User: The target is a cupin type-1 domain-containing protein from the fungal group Leotiomyceta, and the binder is a 91-residue minibinder.

Target: MILSTLAYQNRLSKPKMPLQTPEEYHIHTATPHVPNSRLPVLIYRSVLPLPPNEKEGEKDTATSDSASNHPSSEEDERSPASLAADAARQAIEANHWYYGGIFKSYWAHHFHSVTHECYAVVAGRRVEVDLGTGDVIVLPAGVSHCSVTSEGGYEYLGLYPEGSPKYDNNFCKAGEEETRMKAETARKVPVPEWDPIFGHKGPLYGIWNTSCTHEG

Starting binder: GVYEVEVDGVTLILEVDDDDLNPDYDVYVMFDEDGEEVMPMIRDPDEDLDVFNPAEIELLDTVELEDGTTAEVYAVEYSDGAEFYLLRIRR

Co-folded model of the target and the binder:
């Protein structure tokens, strides 16, 4: 090793993970019924705004005369999941991904061939792929997915790159030839310029363009 | 609430939170042919059945659940041969 002492010390002084970058999961191998993708699945941990908590540092007034003031269950007190959904939607739409719905679970195994998708988890937890409230997962076109087990009232938003067509639904039942045609469709879906979390030319853009077709 | 919906001799057990029943949007739930729930969708502001983009869709029934809440029951088929019952719940 020909590194100077100063260069060595600089390397040691850097945090192991100084950047907030998504985790990458590479699922290339197509099956007869599922295209998959050369683009990795991306998981962003704890990146969504937390719901407002007006009693930070203090729980509900512990010595409150709860008998004296029953604020009754006003719907306008909003659920934590509803507040988290509004905040997550606003944050991700600001990065040019459009909102396509809110879901609780999706047990049917499926993929989209015409668009990428991200899930923004706003309540509960998905167990088989460890996703909790505040996490975001980005699924490239062609990668099949479902929720097998979840806890705590799992809810997520589905969002899609602006300009993508409305997603198609494929339930992994097509024959091998049709699946290969869907794989080609998925391969042609453009890499978005806007990372759903970090904005223009953020980590998604760099990671996916390194993985993209011309480097094959 | 919890409701039972009969379709083609199959009983669908529909579970919809009261907080999700809102006149400003529809709730969609999808069941497989055995009556197992495969996807709840809490709301869709488009009110457009092509949100699921089926190859074939047929209205089978409209059921009054309670208190002015209805479920439209559809048979849907996708181009890859997948078949489901799709319910659109509205208040």
């Amino acid at each position: 090793m020909i590194l100077s002492t100063l260069a060595y010390q600089n390397r040691l002084s850097k945090p192991k993970m100084p950047l907030q970058t998504p985790e990458e999961y590479h699922i290339h191998t197509a099956t007869p019924h599922v295209p998959n993708s050369r683009l990795p699945v991306l998981i962003y941990r704890s990146v969504l705004p937390l719901p407002p908590n007006e009693k930070e540092g203090e729980k509900d007034t512990a010595t409150s005369d709860s008998a004296s003031n029953h604020p009754s269950s006003e719907e306008d007190e909003r659920s934590p999941a509803s507040l988290a959904a509004d905040a997550a939607r606003q944050a991700i739409e600001a990065n040019h991904w459009y909102y396509g719905g809110i879901f609780k679970s999706y047990w049917a195994h499926h993929f989209h061939s015409v668009t990428h998708e991200c899930y923004a988890v706003v309540a509960g937890r998905r167990v088989e792929v460890d996703l909790g409230t505040g996490d975001v997962i980005v699924l490239p076109a062609g990668v099949s997915h479902c929720s097998v087990t979840s806890e705590g009232g799992y809810e997520y938003l589905g969002l899609y790159p602006e300009g993508s067509p409305k997603y198609d639904n494929n339930f992994c039942k097509a024959g091998e030839e049709e699946t290969r045609m869907k794989a080609e469709t998925a391969r042609k879906v453009p890499v978005p310029e806007w990372d759903p979390i970090f904005g223009h030319k953020g980590p998604l853009y760099g990671i996916w363009n390194t993985s993209c077709t011309h480097e094959g | 609430g919890v409701y039972e919906v009969e379709v083609d001799g199959v009983t669908l057990i529909l579970e919809v939170d009261d907080d999700d029943l809102n006149p400003d949007y529809d709730v969609y739930v999808m069941f497989d042919e055995d009556g197992e729930e495969v996807m709840p969708m809490i709301r869709d502001p488009d009110e457009d059945l092509d949100v699921f983009n089926p190859a074939e869709i047929e209205l089978l029934d409209t059921v009054e659940l309670e208190d002015g809440t209805t479920a439209e029951v559809y048979a849907v088929e996708y181009s890859d041969g997948a078949e489901f019952y799709l319910l659109r719940i509205r208040r």

Where is the site?

Expert: It takes in the target's strand from Y99 to Y106, the loop just after it, and another loop from K166 to K173. The starting binder lays its fourth strand alongside the target's strand. Every structure and binding effect here is computed, not measured.

User: Taking the start as the current lead, what do binder edits M41Q and A82I do?

Expert: They bring a large predicted loss. M41 rests on the target's F103, and A82 on its F171 and K173, but the variant cannot be placed reliably. Polar glutamine may suit the aromatic surface poorly, or isoleucine may be too bulky.

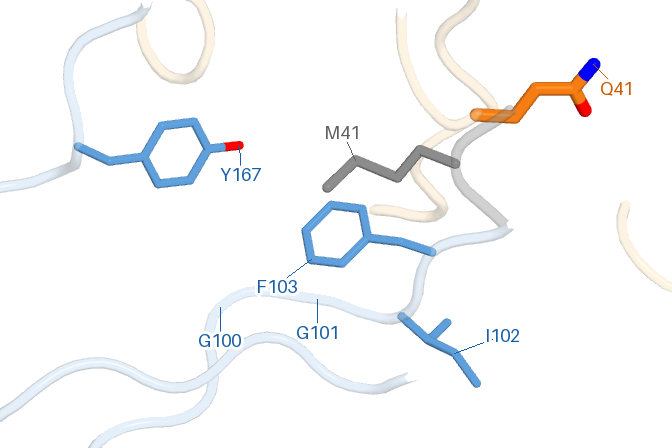
M41Q near target G101, I102 and F103, with the old side chain gray, the new one orange and target residues blue. In every panel, a dashed line is a polar contact in that particular model; a bond that most other predictions lack is treated as absent in the text.

User: What about I42R with Y78E?

Expert: This is expected to be a stronger binder, and it becomes the current lead. R42 keeps isoleucine's backbone pairing and packing with target I102 and adds a salt bridge to target E155. Arginine's long stem and charged tip plausibly serve both roles. E78 still touches target F171 but gives up N169. Neither edit can be credited alone.

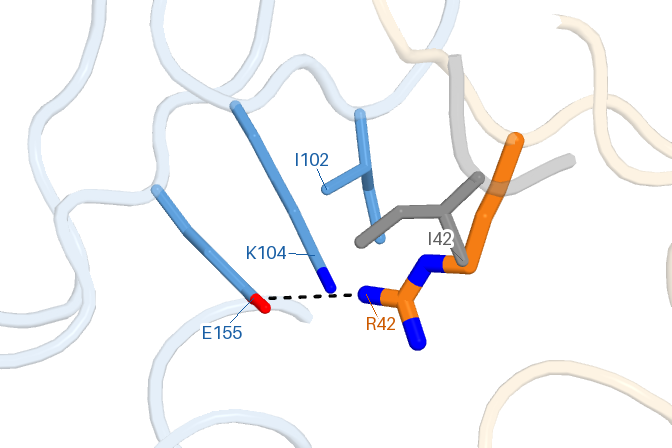
I42R with target I102, K104 and E155.

User: The next step is R43N and L59E.

Expert: The design is predicted to bind more tightly, so both edits join the current lead. R43 hydrogen-bonds to the backbone of target G100, whereas the smaller N43 sits against G101. Binder D44 also gains a salt bridge to target R89, perhaps helped by the removal of a nearby positive charge. Position 59 has no lasting target contact either way.

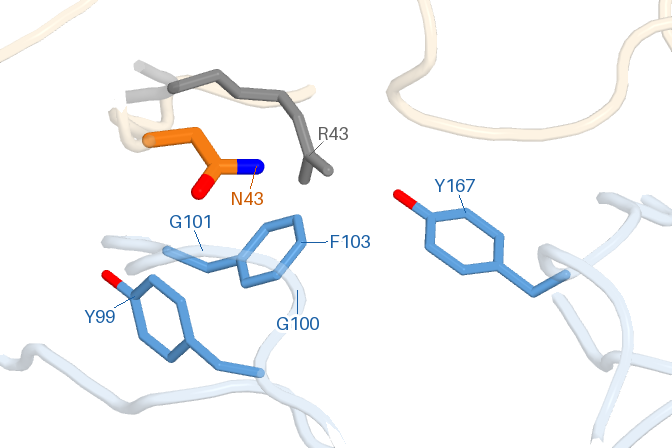
R43N beside target Y99, G100 and G101.

User: How do V51S and N53G fare?

Expert: The result is expected to be a much weaker binder. V51 only grazes the target, but N53 packs against target K166 and pairs with the backbone of Y167. G53 loses both interactions, and binder D50 loses its backbone hydrogen bond to K166. Glycine's flexibility may loosen this binder loop, though serine could contribute.

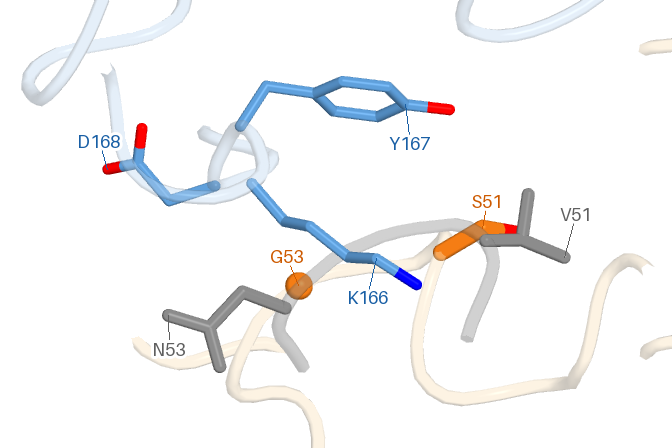
V51S and N53G near target K166, Y167 and D168.

User: And N53G with D26N instead?

Expert: Again the predicted loss is large. Binder position 26 makes no sustained target contact, while G53 once more gives up the hold on target K166 and Y167. The shared glycine is a suspect, but it has a companion edit each time.

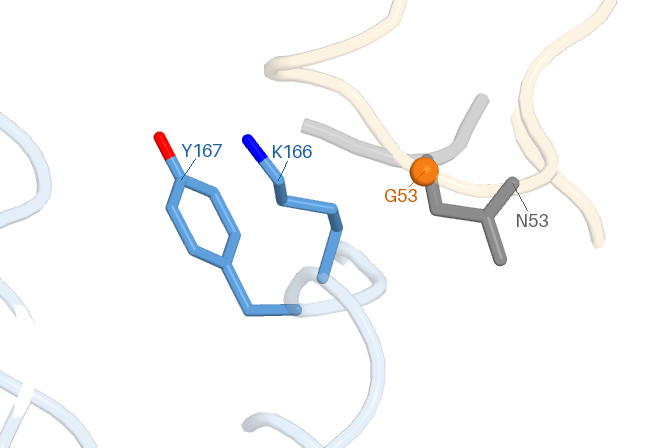
N53G with target K166 and Y167.

User: What happens with Y25D, P40L, E78V and S79E?

Expert: This variant is predicted to bind more weakly. L40 adds backbone pairing with target S105, but V78 drops the hydrogen bond to target N169 that E78 makes in the current lead. E79 trades serine's hydrogen bonds to target N169, N170 and K182 for a salt bridge to K182, and lies near the negative D168. D25 loses a faint contact with target S82. The lost bonds and repulsion may outweigh the additions.

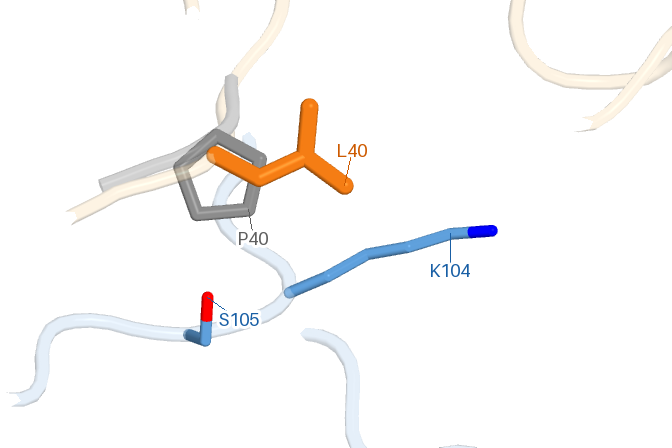
P40L alongside target K104 and S105.

User: Suppose V51S is paired with A82S.

Expert: A large loss is predicted, with no dependable binding arrangement. In the current lead, A82 lies against target F171 and V51 brushes target K166 and Y167. V51S has now appeared in two large predicted losses, so valine may support its own loop, but those light contacts don't explain the result.

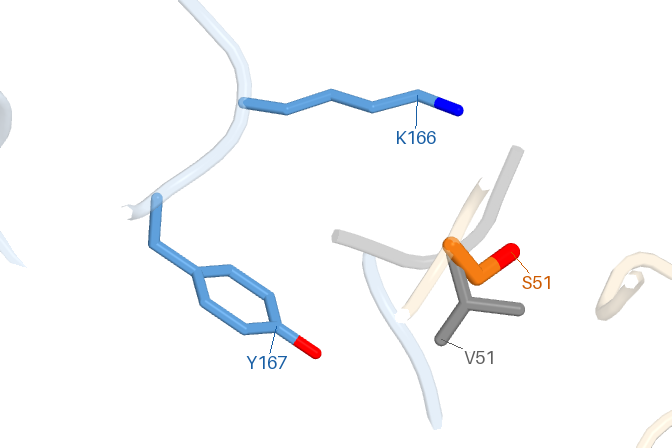
V51S near target K166 and Y167.

User: What about S79T and D80S?

Expert: Binding is predicted to be far weaker, and the binder's position becomes uncertain. S79 hydrogen-bonds to target N169, N170 and K182, while D80 packs on N170 and bonds to the backbone of F171. Adding a methyl branch at one position and shortening the next could upset this close polar fit.

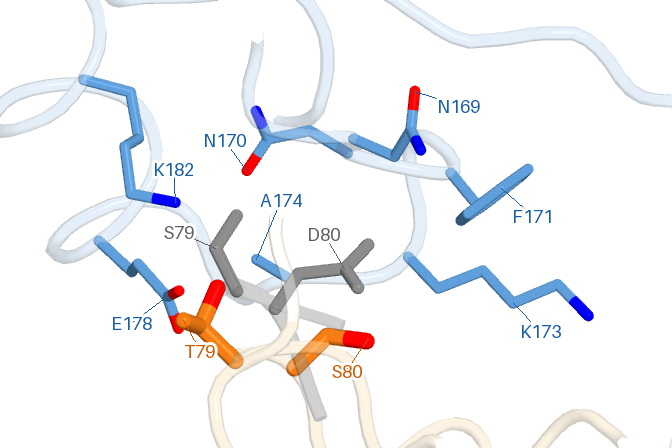
S79T and D80S laid onto the earlier design's pose, near target N169, N170, F171 and K182.

User: And Y25F with R42P?

Expert: That makes a much weaker binder in the predictions, again without a trustworthy placement. Y25 only skims target S82, so R42P is the likelier cause. Proline lacks the backbone NH used in strand pairing, which threatens the link to target I102, and it cannot form a salt bridge with E155.

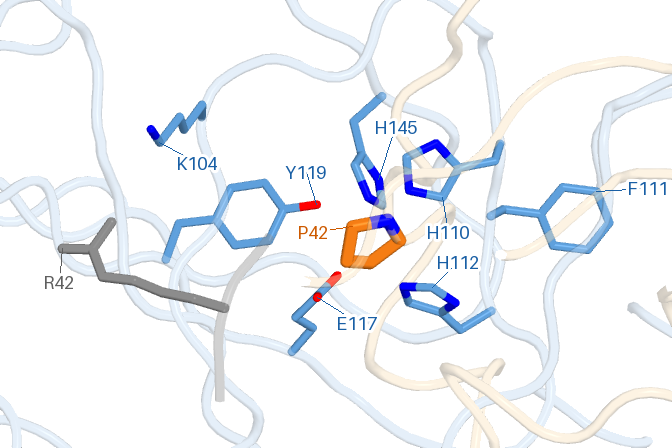
R42P laid onto the earlier design's pose, with target K104, H110, F111 and H112 among the residues drawn.

User: How does D80S do alongside D50N?

Expert: The pair gives a predicted loss. N50 gives up aspartate's salt bridge and backbone hydrogen bond to target K166. S80 loses the packing on target N170 and the bond to F171's backbone. Binder N53 finds new contacts with target K166 and Y167, apparently too little to compensate.

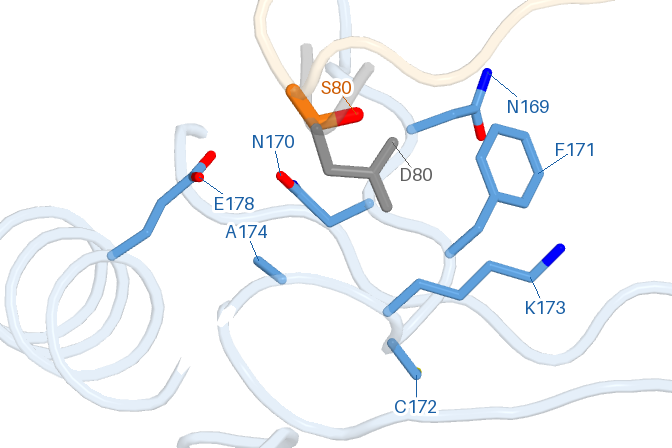
D80S beside target N169, N170, F171 and E178.

User: This step combines P40E, N53G, V73I and A82S.

Expert: Together they give a predicted gain and become the current lead. E40 keeps proline's backbone pairing with target K104 and extends it to S105, plausibly because it has a backbone NH. Binder S82 stays against target F171 and adds a hydrogen bond to K173. I73 has no persistent target contact. G53 still loosens the hold on target K166 and Y167, so the additions may offset that cost. Neither N53G nor A82S is therefore harmful enough to spoil every combination.

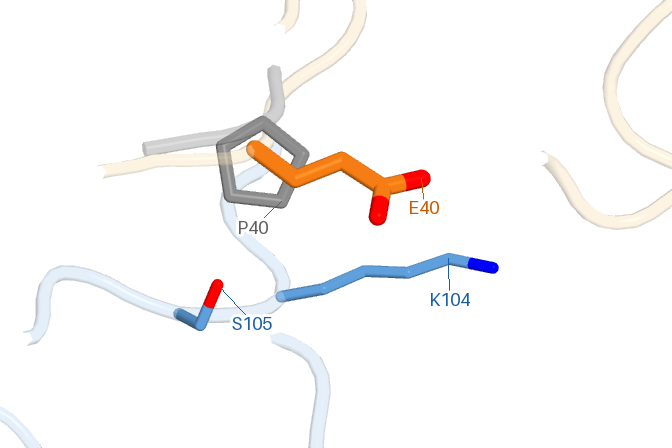
P40E alongside target K104 and S105.

User: What comes of R42E, D44Q, D50A and E78D?

Expert: This design is predicted to bind much more weakly. E42 keeps its contacts with target I102 but swaps the salt bridge to E155 for one to K104, while binder D17 loses its own bridge to that lysine. Q44 and A50 forfeit salt bridges to target R89 and K166, and the shorter D78 loses the hydrogen bond to N169. Matching the target's charges appears to matter, though the edits' shares are unknown.

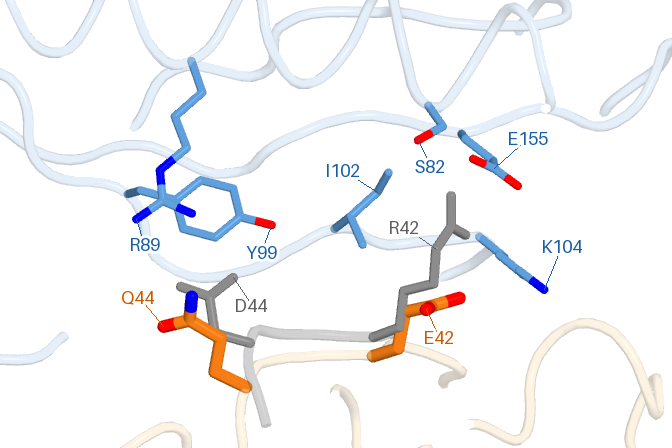
R42E and D44Q with target R89, I102, K104 and E155.

User: How about M41F and F52H?

Expert: A weaker binder is expected. M41 covers target G101 and F103, whereas F41 holds only F103, perhaps because a rigid ring adapts less well. H52 improves on phenylalanine's glancing contact, packing on target Y167 and hydrogen-bonding to N169, yet the combination still falls short.

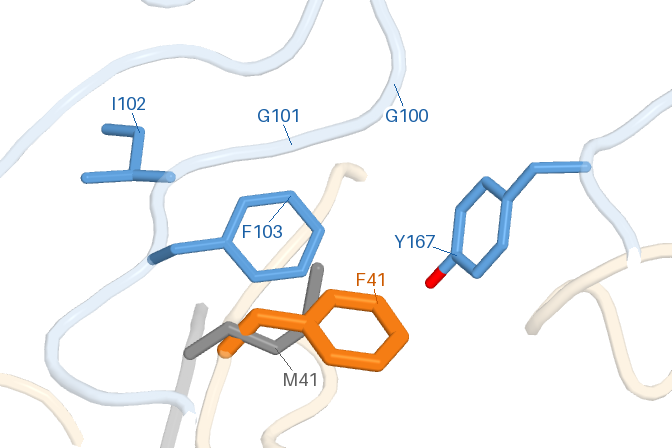
M41F near target G101, F103 and Y167.

User: And D20S, E37S, E40L and M41L?

Expert: The predicted loss is large. S20 gives up the salt bridge to target K104, and L41, like phenylalanine, touches target F103 but not G101. L40 preserves the strand pairing, and S37 gains packing on target W107. The missing charge and poorer fit at 41 are plausible causes, but neither is isolated.

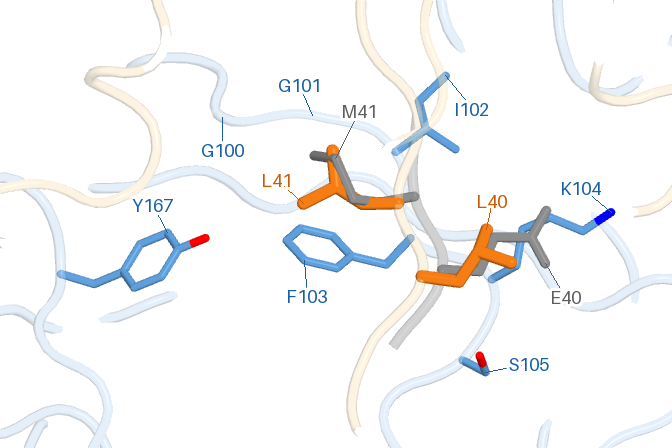
E40L and M41L along target G101, F103, K104 and S105.

User: What do E40V and D44N do?

Expert: They are predicted to weaken binding. V40 keeps the backbone pairing with target K104 and S105, but neutral N44 loses the salt bridge to target R89, and binder M41 slips off G101. The lost charge is a reasonable explanation, though valine may also contribute.

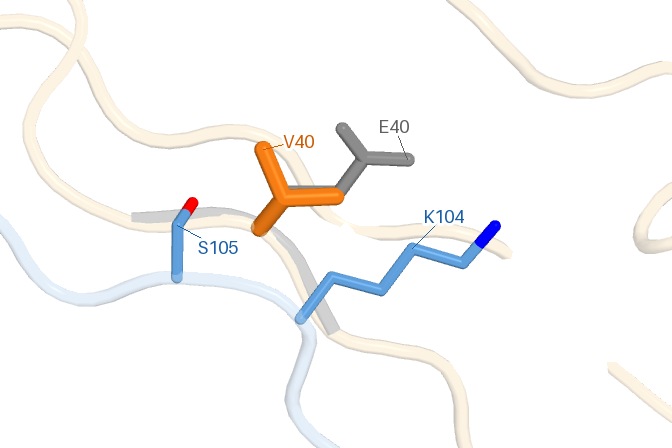
E40V alongside target K104 and S105.

User: Which design comes out best overall?

Expert: The current lead, carrying P40E, I42R, R43N, N53G, L59E, V73I, Y78E and A82S. It is expected to be a much stronger binder than the start, and its interface is modelled with confidence.

Final binder: GVYEVEVDGVTLILEVDDDDLNPDYDVYVMFDEDGEEVMEMRNDPDEDLDVFGPAEIEELDTVELEDGTTAEIYAVEESDGSEFYLLRIRR

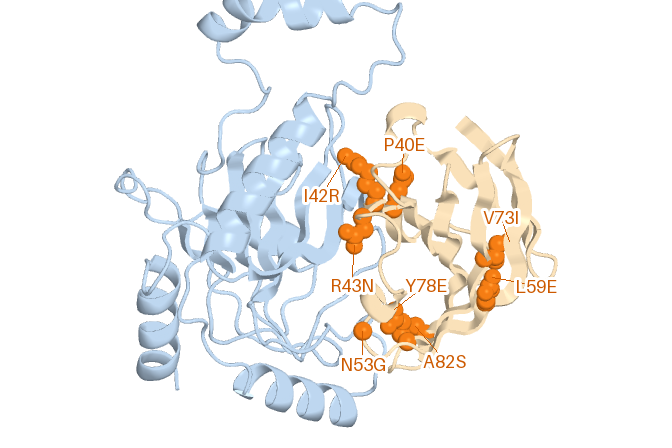
The whole final complex, with the target pale blue, the binder pale orange and side chains that differ from the start as orange spheres.

User: So what does this target want from a binder?

Expert: The predictions favor a strand whose positions 38, 40 and 42 pair with the target's backbone between I102 and W107. Position 40 does best as glutamate among the designs tried, with flexible methionine at 41 covering target G101 and F103, and M39 against F103 and Y106.

They also favor complementary charges: arginine at binder 42 for target E155, and aspartates at 17 and 20 for K104, at 44 for R89 and at 50 for K166. Along the target's N169 to K173, they favor polar binder residues E78, S79, D80 and S82, with F84 against the target's F171.

The edits to avoid are proline at binder 42, neutralizing those aspartates, replacing M41, and serine at 51 or 80. Each was tried only in combination, so these remain inferences from predicted outcomes.